The target, an SCP domain-containing protein from Panagrellus redivivus: MADFNLEDFRAKMLKDINEIRVIHSAEPLAFDPEINSSAQAWAEKLAAAGKLLHRTDAKYGENLAFTTYIQGFDPVKLWYSEEPKANYTQLGQNANCFHFTQLVWKKSKHIGIGVAKSPNKAGWFIVADFDPPGNVLGTFAANVSPKTT

The starting binder, a nanobody of 125 residues: QVQLQESGGGLVQAGGSLRLSCAASGGTFDDYTMGWFRQAPGKEREFVAASGRYLGLAYYADSVRGRFTISRDNAKNTVYLEMNSLKPEDTAVYYCAAKNPLVLGLREEEKYDFWGQGTQVTVSS

Predicted starting complex, target first:
């Protein structure tokens, strides 16, 4: 049974997110140790609760994911799968693509990632927190560009 | 250090098709954005297409969009450029290149760190 490695998972996610950001004309993100610790603490609370719940403090932009099988799970691909739903003239009007818009939000500069397994084998909870937060109403056009063509 | 080698160039009539290949050795292109550039006689080298490392997303110069298709086969450590509906204006030496996917500038040749020696494509009218 292969052990889960949080740092490898974090590193892979950041590399994949930053490639997507480059494709959408956004600068790469950097990890922030404080945001990593905060995201990890939240992931542990979600795993204990067994539910996907956003933080209530609104400090960070946030993408959440849940999976029963962590091996081979790609939360970045899941969130990016929303890109075809994006209407670039009305981005803020369709919450169905907000995981994608947060991934590529130009003003976001730092990220933290937490991953926790539920003690009851319910599955795994993944938290990605972004600073400054994305998905700010009225600012989507300035912060989200289509893929480079 | 990765080394790139293009193949599949040649002479083709206008309207014809060719498939270029770029094989990597001394490393793997799994960690790179892979690009194709071309240089016609007396002109600057120009961007043709790129395939991202993650999810294989494809990008094209306007002049080739709809006619050329980039793809990659990570198991064979090879990237391809399928060129259809060829025009005399497509005549050039075609170069394969690799860049760090985390550096901005998909279309900018100076962002690509590794280059092949090129393969000639000649499209007769």
């Amino acid at each position: 049974m292969a052990d889960f490695n949080l740092e490898d998972f974090r590193a892979k996610m950041l590399k994949d997110i930053n490639e997507i950001r480059v494709i959408h004309s956004a600068e790469p993100l950097a990890f922030d140790p404080e945001i990593n610790s905060s995201a990890q603490a939240w992931a542990e609370k979600l795993a204990a609760a067994g539910k996907l719940l956003h933080r209530t403090d609104a400090k960070y932009g946030e993408n959440l994911a849940f999976t029963t099988y962590i091996q081979g799970f790609d939360p970045v691909k899941l969130w990016y799968s929303e890109e075809p739903k994006a209407n670039y003239t009305q981005l803020g009007q369709n919450a169905n693509c907000f995981h994608f818009t947060q991934l590529v939000w130009k003003k976001s500069k730092h990220i933290g990632i937490g991953v926790a397994k539920s003690p009851n084998k319910a599955g795994w909870f993944i938290v990605a927190d972004f600073d400054p937060p994305g998905n700010v109403l009225g600012t989507f056009a300035a912060n989200v560009s289509p893929k480079t063509t | 250090q990765v080394q790139l080698q293009e193949s599949g160039g040649g002479l083709v009539q206008a309207g014809g098709s060719l498939r270029l290949s770029c094989a990597a050795s001394g490393g793997t292109f799994d960690d790179y954005t892979m690009g194709w550039f071309r240089q016609a006689p007396g002109k600057e080298r120009e961007f043709v297409a790129a395939s991202g490392r993650y999810l294989g997303l494809a990008y094209y110069a306007d002049s080739v969009r709809g006619r050329f298709t980039i793809s990659r086969d990570n198991a064979k450590n090879t990237v391809y450029l399928e060129m259809n509906s060829l025009k005399p204006e497509d005549t050039a030496v075609y170069y394969c290149a690799a860049k760090n996917p985390l550096v901005l500038g998909l279309r900018e040749e100076e962002k690509y760190d590794f280059w092949g020696q090129g393969t000639q494509v000649t499209v007769s009218s």

The site centres on a helical stretch of the target from K15 to I23, where the charged K15, D16 and E19 lie beside the hydrophobic I20, V22 and I23. Around it are the target's S25 to P28 loop, a patch formed by D74, V76, K77 and Y80, and the tail from K147 to T149. The nanobody meets this surface mainly with CDR2 and CDR3, while its D31 in CDR1 forms a salt bridge with target K15.

Numbering runs sequentially along each chain and follows no antibody scheme. Every structure and every gain or loss in binding is a computed prediction, with no experiment to confirm it. Each mutant is made from, and compared with, the best design so far, called the baseline.

R107Y changes a CDR3 arginine that rests against target T149 and hydrogen bonds to its backbone. The swap is predicted to destabilize the complex. The mutant has no reliable modelled pose, so its contacts are unknown, but a stiff ring may be unable to follow the target's tail as a long, flexible arginine does.

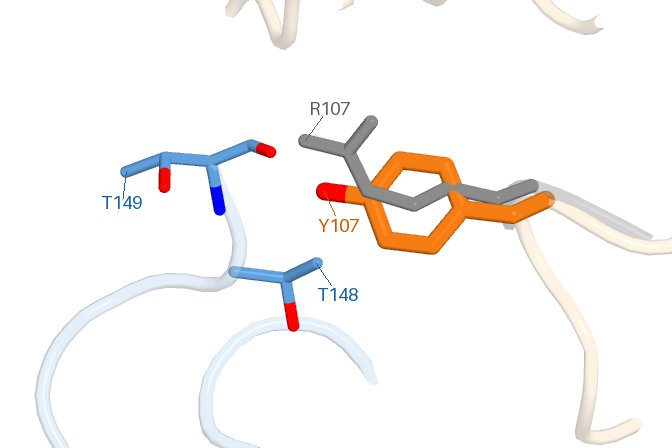
R107Y laid onto the baseline pose near target T148 and T149, with the old side chain gray, the new one orange and target residues blue. Throughout, dashed lines are the polar contacts of just the one model drawn; the text goes by what most predictions agree on, which may be fewer bonds.

L104E puts an acid in place of the CDR3 leucine lying against target V22 and E27. The predicted complex is less stable, and the leucine stays. No dependable pose emerges. A likely reason is that glutamate offers target V22 a poorer hydrophobic partner while bringing negative charge toward E27.

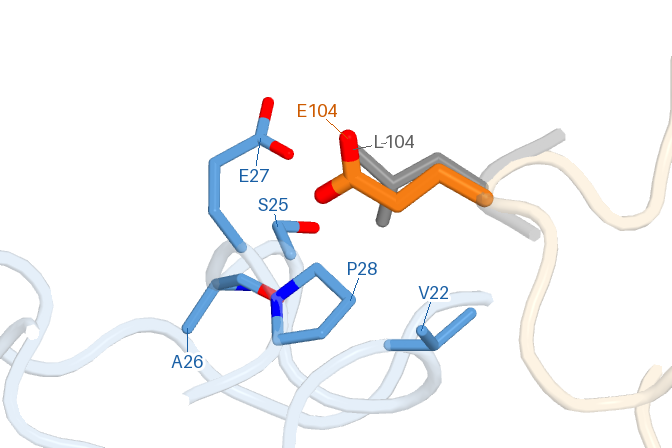
L104E overlaid on the baseline pose, with target V22, S25, A26, E27 and P28.

Y59M in CDR2 comes together with L106I in CDR3. The tyrosine touches target I23 and T148, and the leucine touches T148. This pair is predicted to stabilize the complex greatly, and the mutant becomes the baseline. M59 keeps the contact with target I23, I106 now meets V22 and I23, and binder L104 also reaches target S25. Gathering aliphatic side chains on the helix's hydrophobic patch probably pays better than touching the polar tail, though neither swap can be credited separately.

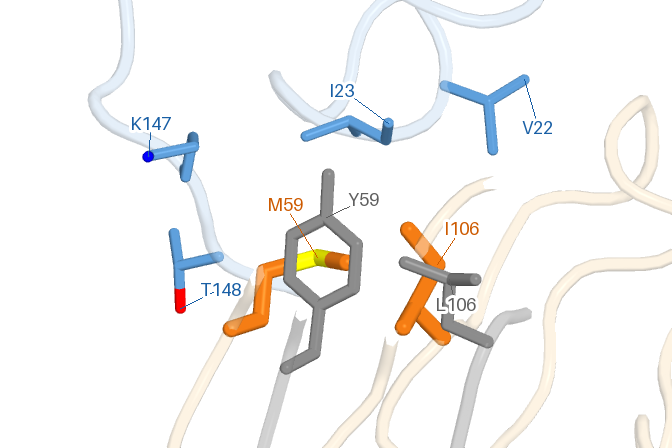
Y59M and L106I beside target V22, I23, K147 and T148.

Y54F removes the hydroxyl from a CDR2 tyrosine that lies among target D16, E19, I20 and V76 and hydrogen bonds to D74 and the backbone of K77. Predicted stability is essentially unchanged, so the baseline keeps tyrosine. F54 loses both of those bonds but retains a backbone hydrogen bond to target E19 and touches D16, I20, V76 and K77. Binder R65 and R107 gain contacts with the target's tail. The ring appears to matter more than its hydroxyl.

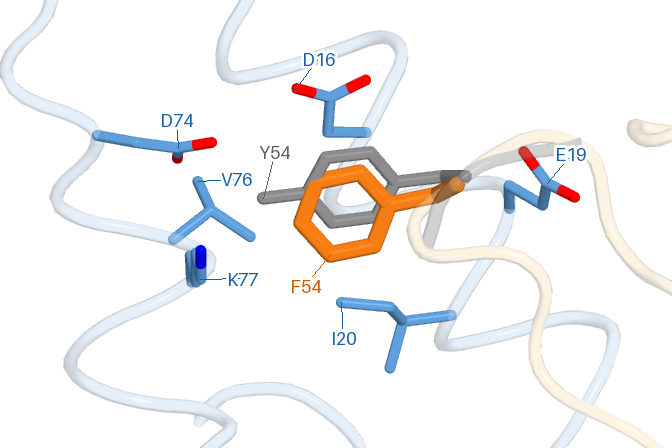
Y54F among target D16, E19, I20, D74, V76 and K77.

L55F and L57F enlarge two CDR2 leucines, the first touching target K77 and the second I23 and Y80. A large destabilization is predicted, and both swaps are dropped. The mutant cannot be placed on the target with confidence. There may be too little room for the rings, but either one could be responsible.

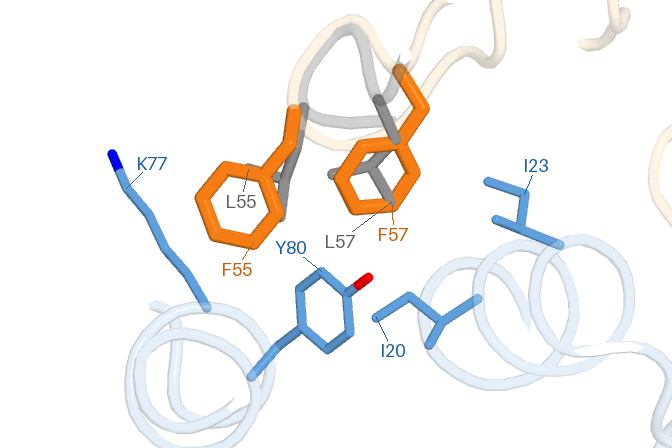
L55F and L57F with target I20, I23, K77 and Y80.

L55I moves the branch point of the binder leucine next to target K77 without changing its size. The swap is predicted neither to stabilize nor to destabilize the complex, and it is not carried forward. I55 touches target Y80 as well as K77, while binder Y54 loses its packing against target E19. Either aliphatic shape seems to serve here.

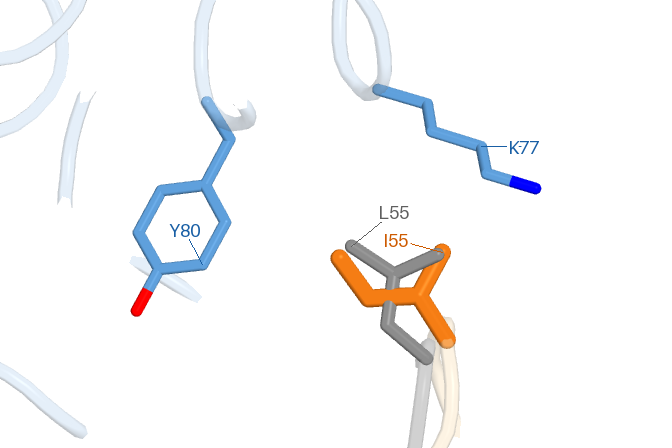
L55I next to target K77 and Y80.

In CDR3, P101A replaces a proline that touches target E19, and L104D replaces the leucine spanning V22, S25 and E27. Together they are predicted to destabilize the complex severely, leaving the baseline as it is. There is no trustworthy pose to inspect. An acid near target E27 may be unfavorable, as with L104E, although losing the proline could also contribute.

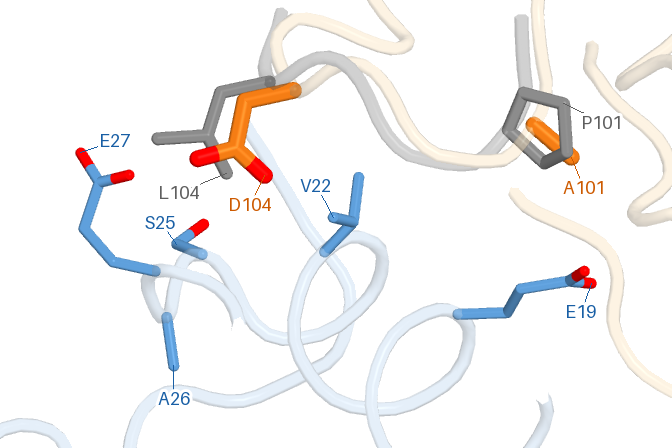
P101A and L104D laid onto the baseline pose, with target E19, V22, S25, A26 and E27.

D113A removes a CDR3 acid that has no lasting contact with the target. The swap is predicted to stabilize the complex and joins the baseline. A113 makes no lasting contact either, and the only addition is binder R65 against target T149. The contacts do not readily explain the gain, which might come from a change in loop shape or overall charge.

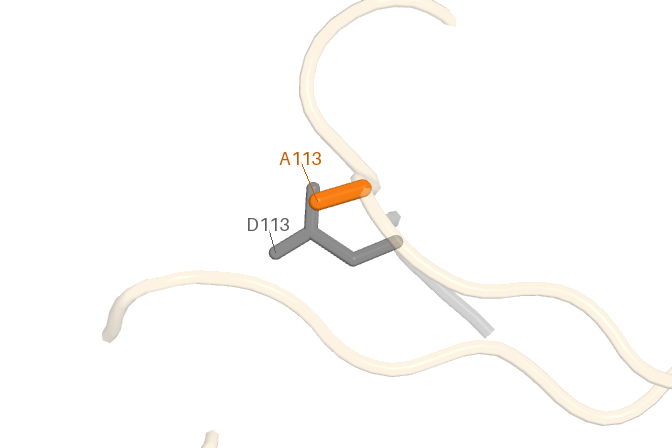
D113A, with no target residue near enough to be drawn.

G52M and A58M put long side chains at two small CDR2 positions, where the glycine just grazes target I23 and the alanine grazes K147. The modelled complex is far less stable, and the mutant is set aside. M52 lies against target I23, while M58 finds no steady partner. Binder L55 gains target Y80 as L57 loses it, binder M59 trades target I23 for T149, and binder R65 leaves T149. The added bulk seems to displace neighbors from useful positions.

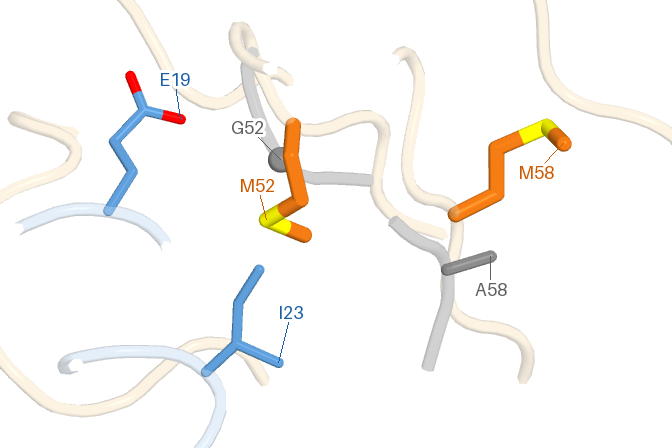
G52M and A58M with target E19 and I23.

L102P replaces the CDR3 leucine resting on target N18. It is predicted to destabilize the complex sharply and is not kept. The mutant's placement is uncertain. Proline has a shorter reach, lacks a backbone NH and restricts the chain, so it could both cost the contact and distort the loop.

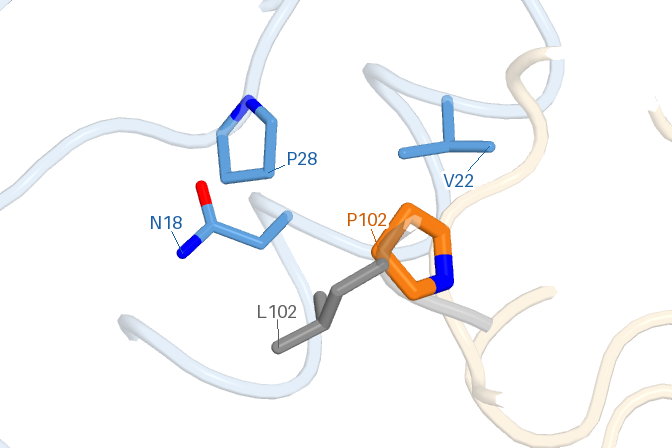
L102P overlaid on the baseline pose near target N18, V22 and P28.

P101L exchanges the neighboring binder proline, which touches target E19, for leucine. Here the prediction is a more stable complex, and the mutant becomes the baseline. L101 still lies against target E19, and binder D30 in CDR1 gains a salt bridge with target K15. A larger side chain or a freer backbone may let the binder settle more closely along the helix.

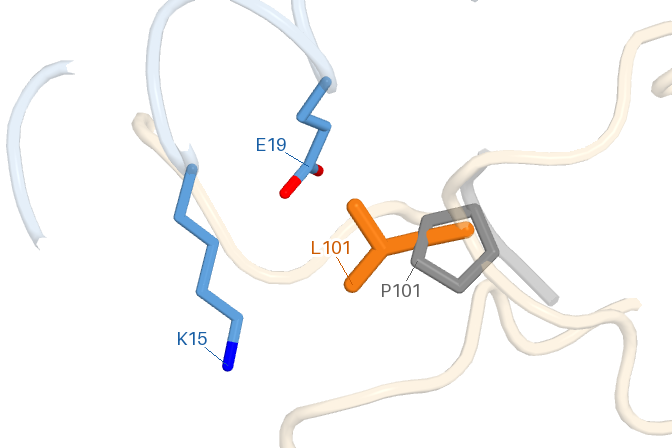
P101L beside target K15 and E19.

E108K reverses the charge of a CDR3 residue with no persistent partner on the target. The predicted stability stays about level, so the baseline is unchanged. K108 has no persistent partner either, which suggests that charge here matters little by itself.

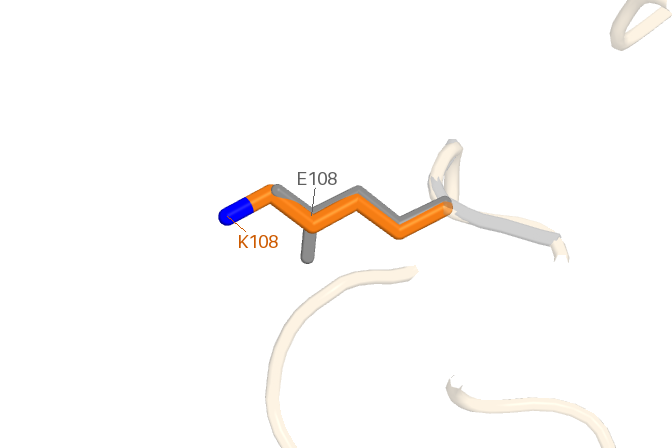
E108K, with no target residue within drawing distance.

L101I is paired with E109S, both in CDR3. The leucine touches target E19, whereas the glutamate has no steady contact. The combination is predicted to destabilize the complex strongly and is discarded. With no reliable pose, contacts cannot explain the loss, and this mutant alone does not separate the two swaps.

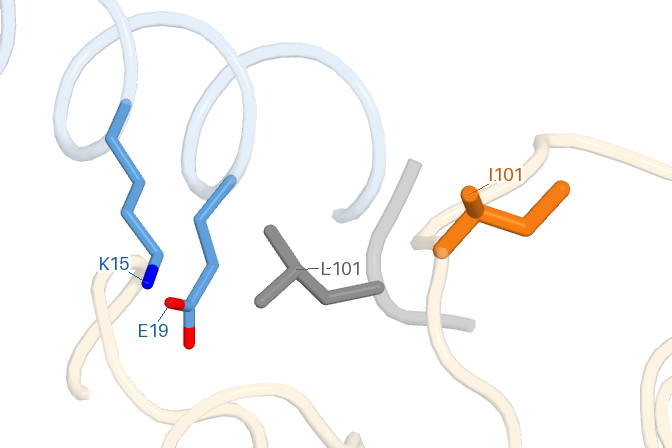
L101I from the L101I and E109S mutant, laid onto the baseline pose with target K15 and E19.

R53M in CDR2 is combined with L102A in CDR3. The arginine forms salt bridges with target D16 and E19, makes a backbone hydrogen bond to E19, and lies against the like-charged K15. The leucine touches target N18 and P28. Predicted stability falls steeply, and neither swap is kept. No clear pose results. Methionine would remove any repulsion from target K15, but that probably cannot repay the loss of the salt bridges and the leucine's packing.

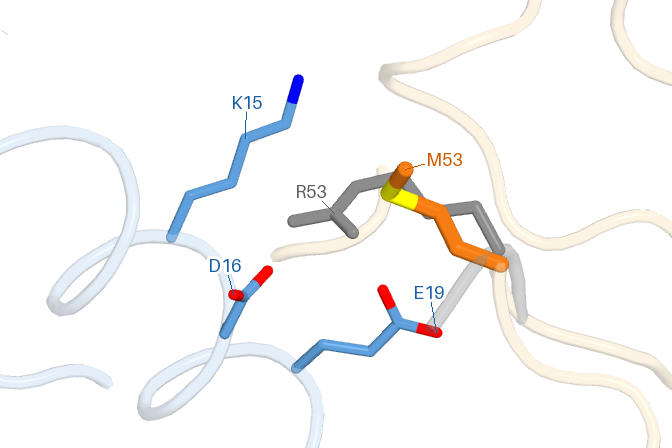
R53M overlaid on the baseline pose, with target K15, D16 and E19.

R53K changes only that arginine, keeping a positive charge where it bridges target D16 and E19. The swap is predicted to destabilize the complex greatly, so arginine remains. This mutant also lacks a dependable pose. Charge alone appears insufficient, perhaps because arginine's broad guanidinium group can engage both acids in a way that lysine's single amine cannot.

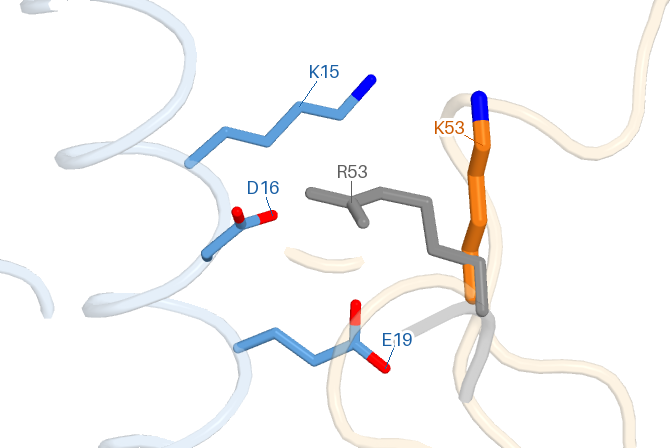
R53K laid onto the baseline pose, with target K15, D16 and E19.

Another mutant combines L101I with E108K, changing the binder leucine on target E19 and a glutamate without a steady contact. It is predicted to stabilize the complex and becomes the baseline. I101 touches target K15 as well as E19, while K108 remains unengaged. Binder L55 gains target Y80, and binder M59 loses a contact with target T148. Since E108K alone is neutral, the isoleucine probably drives the gain, possibly with help from the lysine. That casts suspicion on E109S in the earlier pairing.

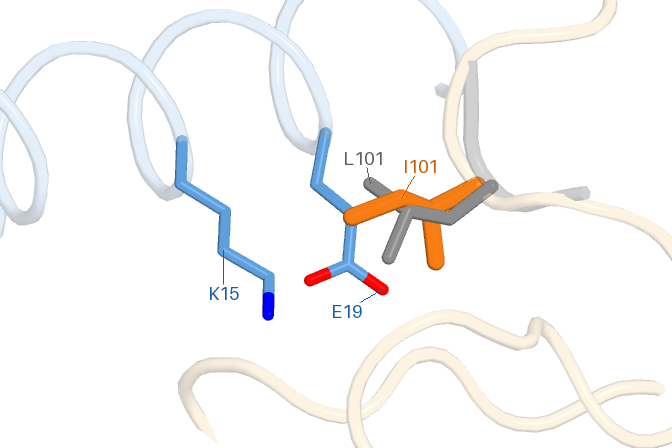
L101I from the L101I and E108K mutant, beside target K15 and E19.

G52R gives a long, charged side chain to the CDR2 glycine, which in this baseline only brushes target E19. The complex is predicted to be much less stable, and glycine is retained. R52 lies against target I23, but binder L57 loses target I23 and Y80, and binder A58 loses its backbone hydrogen bond to target K147. Binder Y54, L102 and L104 pick up target E19, V22 and T148, respectively. As with methionine, a side chain here seems to crowd out the existing CDR2 packing.

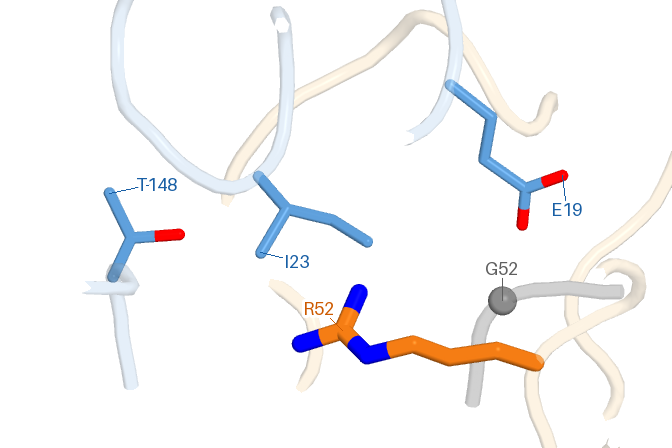
G52R with target E19, I23 and T148.

Y54H and L104R alter CDR2 and CDR3 at once. The tyrosine sits among target D16, I20, D74 and V76, with hydrogen bonds to D74 and the K77 backbone, and the leucine covers V22, S25 and E27. A large destabilization is predicted, and the baseline stands. H54 hydrogen bonds to target D16 and D74 but loses I20 and K77, while R104 touches only S25. Binder M59 and I106 both leave target I23, M59 meets target T149 instead, and binder A58 loses its bond to target K147. The polar replacements probably give up too much hydrophobic packing, though their shares are unknown.

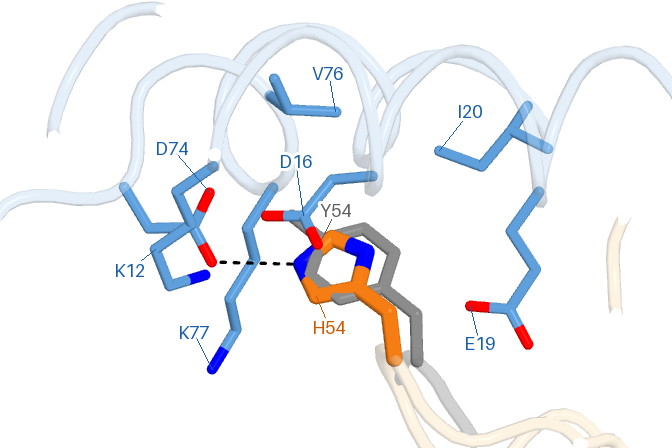
Y54H among target K12, D16, E19, I20, D74, V76 and K77.

The best design carries Y59M, P101I, L106I, E108K and D113A. It has a confidently modelled interface and is predicted to form a far more stable complex than the starting nanobody.

Its sequence: QVQLQESGGGLVQAGGSLRLSCAASGGTFDDYTMGWFRQAPGKEREFVAASGRYLGLAMYADSVRGRFTISRDNAKNTVYLEMNSLKPEDTAVYYCAAKNILVLGIRKEEKYAFWGQGTQVTVSS

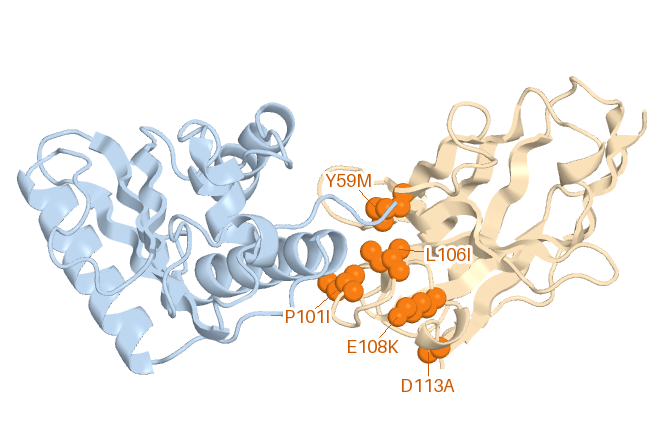
The whole final complex, with the target pale blue, the binder pale orange and the side chains that differ from the start shown as orange spheres.

The predictions favor a binder that matches both the charged and the hydrophobic parts of the target helix. At the charged end, they favor arginine at binder position 53 to bridge target D16 and E19, in a setting where binder D30 and D31 pair with target K15. Position 101 does better with leucine than with proline, and better again with isoleucine when K108 accompanies it. Position 54 suits a tyrosine or phenylalanine ring against target I20 and V76.

Over the rest of the site, the predictions favor medium-sized hydrophobic side chains: binder L57, M59 and I106 around target I23, L104 across target V22, S25 and E27, L102 on target N18 and P28, and leucine or isoleucine at 55 beside target K77 and Y80. Alanine at binder position 113 is also favored, although it has no steady contact.

Within the binder, the predictions argue against lysine at 53, bulk at 52, proline at 102, charge at 104 and tyrosine at 107. Phenylalanines at 55 and 57, histidine at 54, methionine at 58 and serine at 109 also call for caution, though each appears only alongside another swap. New contacts are not expected to help when they come at the cost of the packing around target I23.